# A nanobody against 30S ribosomal protein S9

The target was 30S ribosomal protein S9 from Methylobacterium: MRNRSFAVRKARKGWGVYCARTGEPVRVNGREQTGLPRETAAELATSLKILAYIQAEFDQRRASNPHTLH

The starting nanobody, numbered sequentially rather than by an antibody scheme, was: QVQLVESGGGLVQAGGSLRLSCAASGFTISRLIVGWYRQAPGKQRELVAAINRFDVAVYADFVKGRFTISRGNAKNTVYLQMNSLSVEDTAVYYCATWDNPNSNLRDPDYWGQGTQVTVSS

Computed backbone of the complex, before any changes:
């Protein structure tokens, strides 16, 4: 699980959320998440990390629990 | 006072569709991460989908493409649209929320009572 998937950066106009691996802006419904208030960008980044953690815990449970895997 | 209530379950033929609803009463879920889980007889409860306040969603690999989680922004409600259902989707479906970032994120903090989905062949 990548623990630094998202970065918050200040730009010329507001704040943005970026994929740490690629440097590209995160997209929500096709829209780049840039030009945001600072608090909004921080909340989005945190929420994305939590979603990634939730999905990774599910994948880890399936891999580590032989009674539930096929 | 605080309650999540699922609805929209029922009996449907294979290949059919259902739309589940999760409504919160006594609290607001519009800023929370909300998830759908399911539990088939004799199996562990498993994540189906989750959505955050920004409408970003994650899906379990087995349901991606057939199911869509969404949020009613003007309503305290989250939906799961289930298409192309098969008998393997038969389960009790639960909605749940995470409201405490300091708790163990493995388990949601609040759960609904569940709604039965039964897919016949």
């Amino acid at each position: 699980m990548r623990n630094r998937s998202f970065a918050v950066r200040k730009a010329r106009k507001g704040w943005g959320v970026y994929c740490a691996r690629t440097g590209e802006p995160v997209r929500v419904n096709g829209r780049e998440q840039t030009g945001l208030p600072r608090e909004t960008a921080a909340e989005l980044a945190t929420s994305l990390k939590i979603l990634a953690y939730i999905q990774a815990e599910f994948d880890q449970r399936r891999a580590s629990n032989p009674h539930t895997l096929h | 006072q605080v309650q999540l209530v699922e609805s929209g379950g029922g009996l449907v033929q294979a290949g059919g569709s259902l739309r589940l609803s999760c409504a919160a009463s006594g609290f607001t879920i519009s800023r929370l991460i909300v998830g759908w889980y399911r539990q088939a007889p004799g199996k562990q409860r498993e994540l189906v989908a989750a959505i955050n306040r920004f409408d970003v969603a994650v899906y379990a690999d087995f349901v991606k493409g057939r199911f869509t989680i969404s949020r009613g922004n003007a309503k305290n409600t989250v939906y799961l649209q289930m298409n192309s259902l098969s008998v393997e989707d038969t389960a009790v479906y639960y909605c749940a929320t995470w409201d405490n970032p300091n708790s163990n994120l493995r388990d949601p903090d609040y759960w609904g009572q569940g709604t039965q989905v039964t897919v016949s062949s």

All structures and outcomes were computed, not measured experimentally.

## The CDR3 and CDR2 loops

Round 1 made D107E in CDR3, where the aspartate grazed target R61. The predicted takeaway: binding held steady. E107 found no lasting partner, suggesting a peripheral position, and the starting nanobody remained the working design.

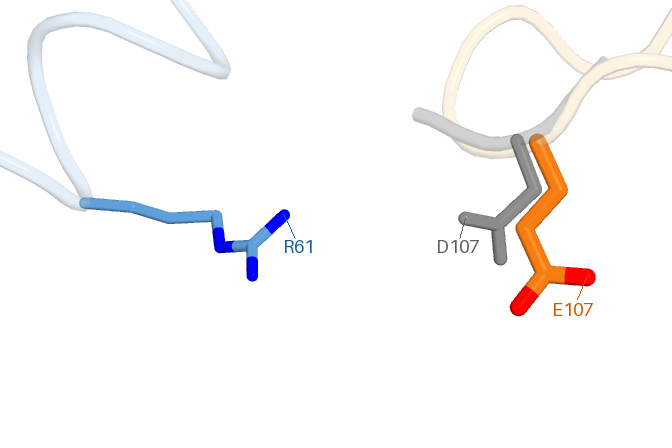
D107E near target R61, with the old side chain gray, the new orange and target residues blue. These views use one predicted model apiece and draw its polar contacts as dashes; the text follows the consensus of the predictions, so the two can differ.

Round 2 combined L105Y, R106G and D107Y. L105 had rested on target I50 and Y53, R106 had bonded with target E57 and R61, and D107 had grazed R61. The trio appeared inconsequential for predicted binding and was dropped. Y105 kept the Y53 contact, while G106 and Y107 only brushed E57. Losing R106's salt bridge to E57 was perhaps offset by relieving its repulsion with R61.

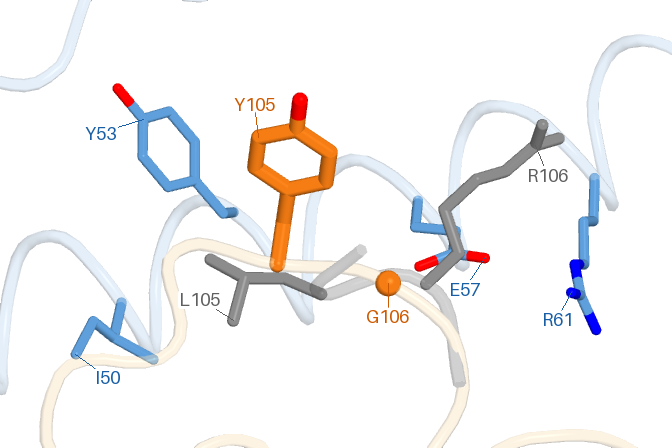
L105Y and R106G beside target I50, Y53, E57 and R61.

Round 3 made F54W, N104G and D107N. F54 in CDR2 had covered target E43, L44 and S47, N104 had no steady partner, and D107 had grazed target R61. The variant was expected to gain affinity and became the working design. In a shifted pose, W54 covered the same residues, G104 brushed target I50 and I54, and N107 lay free. The broader ring may have buried more surface, but no change was isolated.

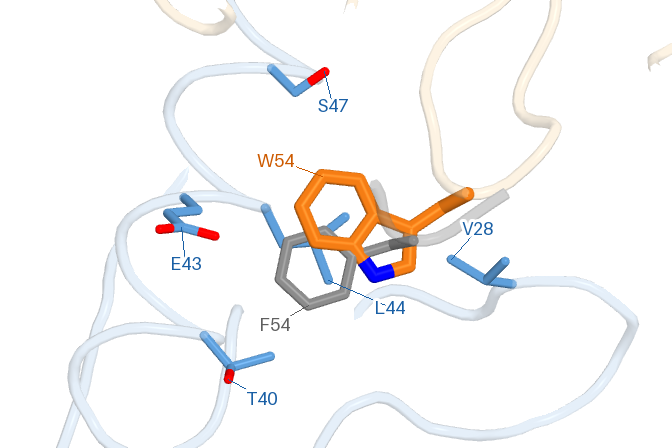
F54W beside target E43, L44 and S47.

Round 4 tried N52T, V58Y and G104L. In CDR2, N52 had hydrogen-bonded to target S47 and touched L51, and V58 had met target M1, L51 and Q55. G104 had skimmed target I50 and I54. The predicted takeaway: binding deteriorated sharply. No reliable pose emerged to explain why.

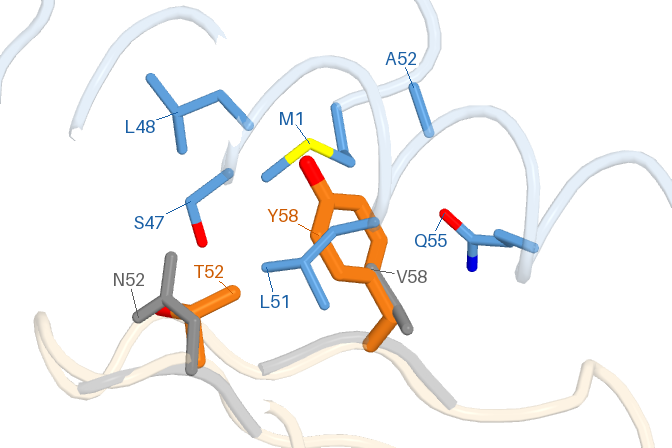
V58Y and N52T, laid onto the earlier pose, near target S47, L51 and Q55.

Round 5 tested N52T alone, at the contact with target S47 and L51. It appeared highly detrimental to predicted binding. The nanobody could not be placed confidently; the shorter, branched threonine probably could not reproduce asparagine's hydrogen bond. This change alone could have accounted for round 4.

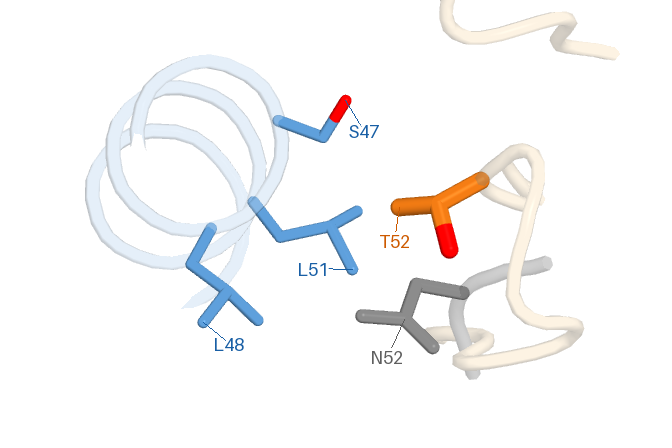
N52T beside target S47, L48 and L51.

Round 6 made L105F, where leucine now rested only on target Y53. The variant was predicted to gain affinity and was carried forward. F105 lay against target K49, I50 and Y53, with a backbone hydrogen bond to Y53. A broad nonpolar ring apparently covered this stretch of helix better.

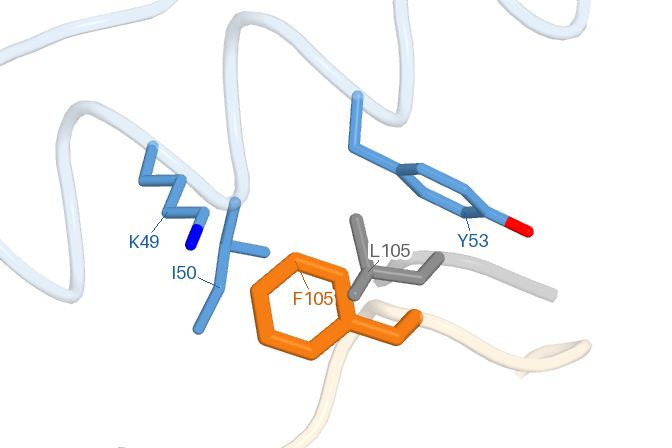
L105F beside target K49, I50 and Y53.

Round 7 paired V58Y with F105L. V58 had contacted target M1, L51 and Q55, and F105 target K49, I50 and Y53. The computed takeaway: binding deteriorated greatly, with no dependable pose. Because L105 had been tolerated earlier, the likelier culprit was tyrosine crowding valine's site.

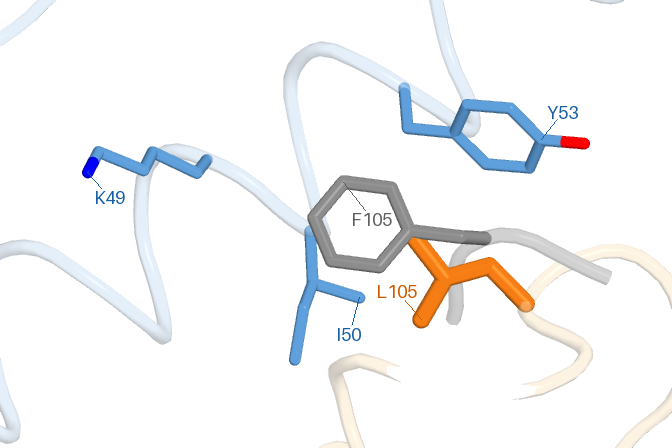
F105L beside target K49, I50 and Y53.

## CDR2, CDR3 and the middle of the target helix

Round 8 combined N52W, W54M and W98V. N52 had bonded to target S47, W54 had covered target E43, L44 and S47, and W98 in CDR3 had leaned on target I54. The set appeared severely detrimental to modelled binding. No convincing pose remained. Replacing N52 was a plausible cause, given round 5, though not a proven one.

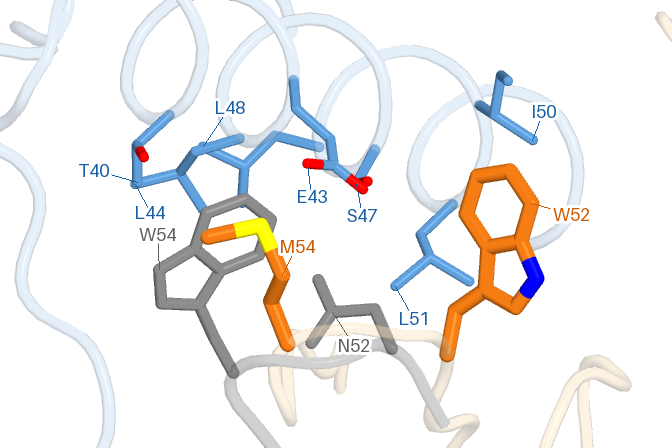
W54M and N52W near target E43, L44, S47 and L51.

Round 9 made Y59I in CDR2, where tyrosine had a backbone hydrogen bond to target Q55. The variant was expected to keep the working design's affinity and was not adopted. The pose shifted, and I59 merely brushed target F58. Packing gained by binder L32, I33 and N52 seemingly balanced losses at E46, W54 and V58.

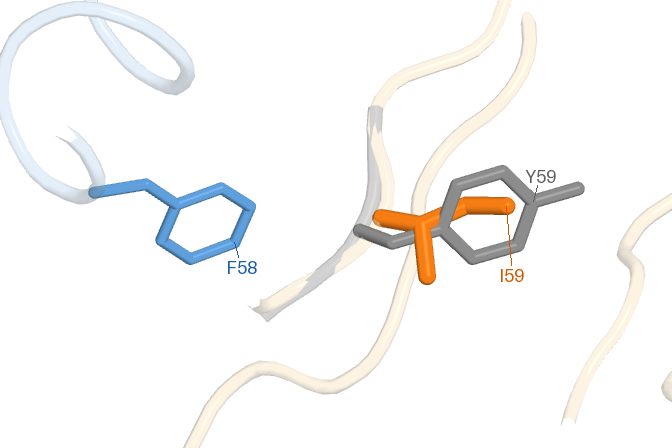
Y59I near target F58, with the old binder laid onto the new pose.

Round 10 tried I51Y, W54K and W98M. I51 in CDR2 had skimmed target L51, W54 had covered target E43, L44 and S47, and W98 had met target I54. The predicted takeaway: binding deteriorated steeply. Without a trustworthy pose, losing the ring at binder position 54 was only one possible explanation.

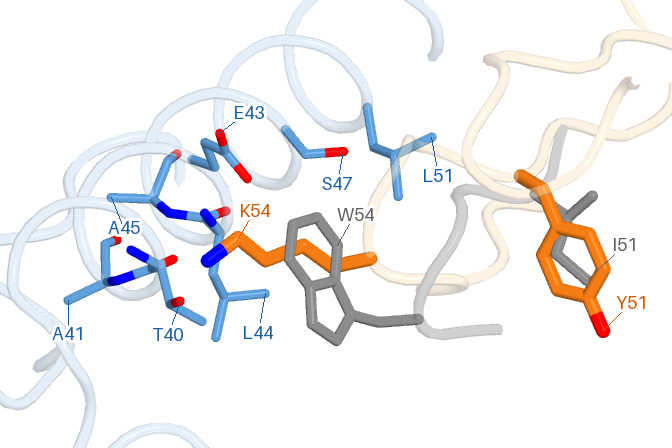
W54K and I51Y, laid onto the earlier pose, near target E43, L44 and L51.

Round 11 made G104W, where glycine had lightly touched target I50, Y53 and I54. It appeared strongly detrimental to predicted binding. W104 settled on Y53, but neighbouring F105 lost its I50 contact and its hydrogen bond to Y53. The added bulk probably displaced a more useful interaction.

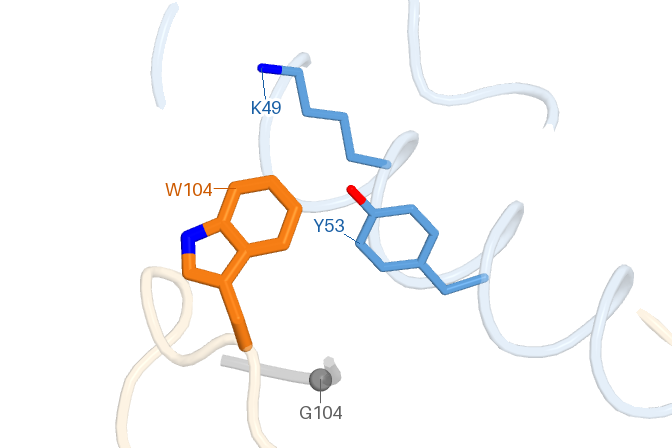
G104W near target K49 and Y53, with the old binder laid onto the new pose.

Round 12 paired Y59I with W98G. Y59 had bonded to target Q55, and W98 had leaned on target I54. The variant was predicted to gain affinity and became the working design. I59 grazed target F58 and G98 had no steady partner, but the pose shifted: binder V58 reached target I54 and F58, and binder D61 reached target R62. Since Y59I alone was neutral, removing tryptophan probably allowed this reseating, at least alongside I59.

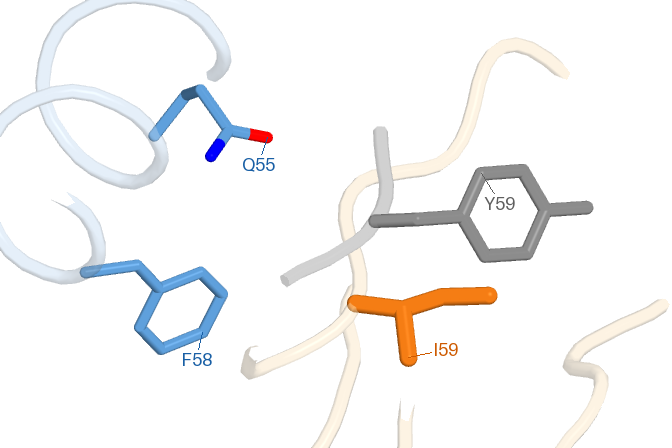
Y59I beside target Q55 and F58.

## The helix face from target E43 to F58

Round 13 made V58W, where valine sat against target L51, I54 and F58. The predicted takeaway: binding deteriorated. W58 gained a hydrogen bond to target Q55 but left L51, while the binder's framework residues L47 and A60 lost target F58, and D61 lost target R62. The large ring seemingly disturbed its neighbours' fit.

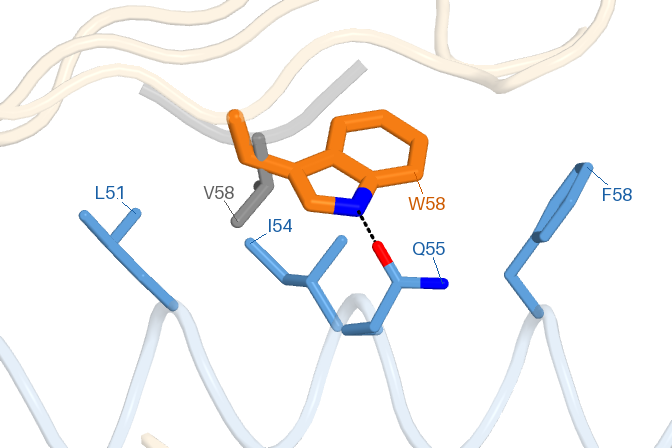
V58W among target L51, I54, Q55 and F58.

Round 14 combined R53K and W54N in CDR2. R53 had formed a salt bridge with target E43, and W54 had covered target E43 and L44. The pair appeared detrimental to predicted binding. K53 kept the bridge, whereas N54 retained only L44, pointing tentatively to the missing ring.

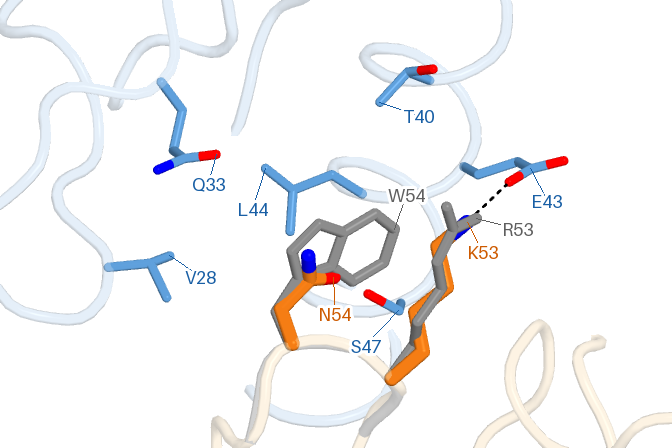
W54N and R53K near target E43, L44 and S47.

Round 15 tried W54F, I59Y and G104I. W54 had covered target E43 and L44, while I59 and G104 had skimmed target F58 and I50, respectively. The variant was expected to lose much affinity. F54 added target S47, Y59 brushed target Q55 and F58, and I104 found no stable partner. These contacts did not explain so large a loss.

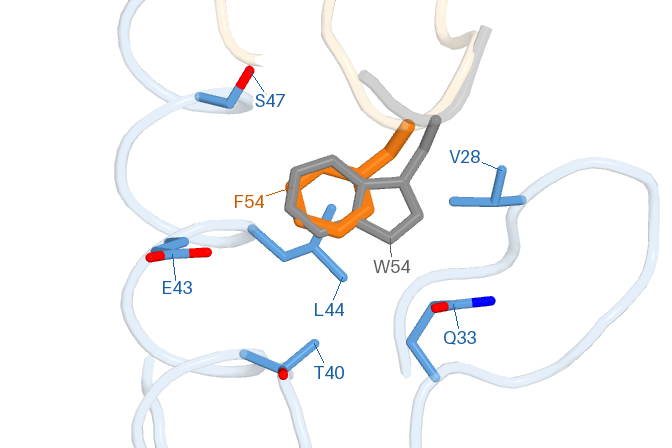
W54F beside target E43, L44 and S47.

Round 16 paired W54M with V58W, replacing the ring on target E43 and L44 and the valine on target L51, I54 and F58. The computed takeaway: binding deteriorated drastically, leaving no credible pose. V58W alone had cost less, so flexible methionine probably substituted poorly for the flat ring.

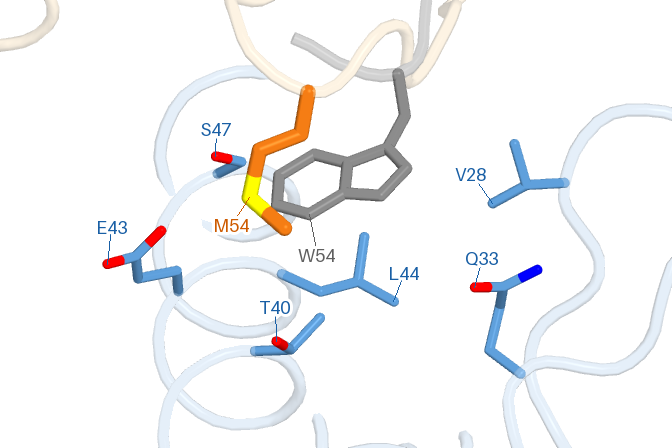
W54M near target E43, L44 and S47.

Round 17 made I59Y, P101S and N102S. I59 had grazed target F58, while P101 and N102 in CDR3 had rested on target E43 and T46, respectively. The trio appeared very detrimental to modelled binding. Y59 made only light contacts, S101 brushed target I50, and S102 met target Y53. Losing rigid proline may have let CDR3 slip along the helix, although I59Y could also have contributed.

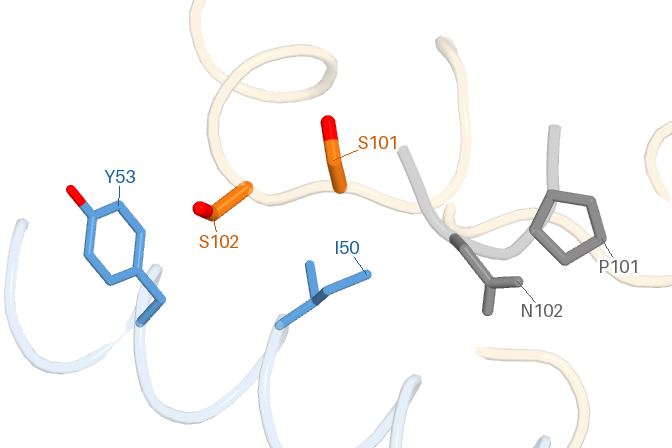
N102S and P101S near target I50 and Y53, with the old binder laid onto the new pose.

Round 18 combined W54F and I59Y, where tryptophan had covered target E43 and L44 and isoleucine had grazed target F58. The variant was predicted to lose a great deal of affinity. Y59 regained its backbone hydrogen bond to target Q55, but the pose shifted, parting binder V58 from target I54 and F58, and binder D61 from target R62. The pair apparently undid round 12's reseating, and could have explained round 15 without G104I.

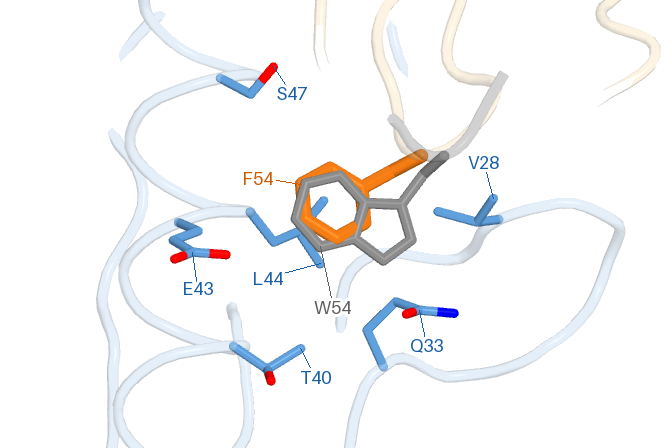
W54F near target T40, E43, L44 and S47.

## The whole interface

The best design came from round 12 and carried F54W, Y59I, W98G, N104G, L105F and D107N. It was predicted to bind far better than the start, with moderate confidence in its interface.

Its sequence was: QVQLVESGGGLVQAGGSLRLSCAASGFTISRLIVGWYRQAPGKQRELVAAINRWDVAVIADFVKGRFTISRGNAKNTVYLQMNSLSVEDTAVYYCATGDNPNSGFRNPDYWGQGTQVTVSS

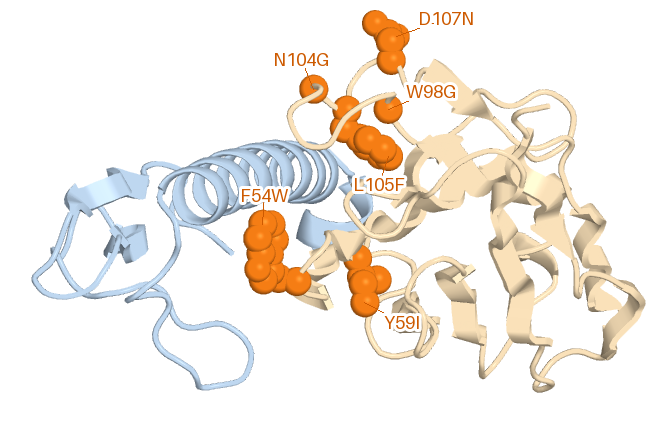
The final complex, with the target pale blue, the binder pale orange and changed side chains as orange spheres.

The predictions favored a binder whose CDR2 carried the interface: asparagine at 52 to hydrogen-bond with target S47, a positive charge at 53 for target E43, and tryptophan at 54 over target E43 and L44. Compact nonpolar side chains (binder I33, L47, V56, V58 and A60) covered the target's hydrophobic strip of L48, I50, L51, I54 and F58, while binder D61 formed a salt bridge with target R62.

In CDR3, they favored phenylalanine at 105, which ended up against target I54, glycine at 104, and glycine at 98 together with I59 in CDR2. Keeping P101 and N102 also looked prudent. They disfavored replacing N52, putting large aromatics at binder positions 58 or 104, and combinations that removed W54.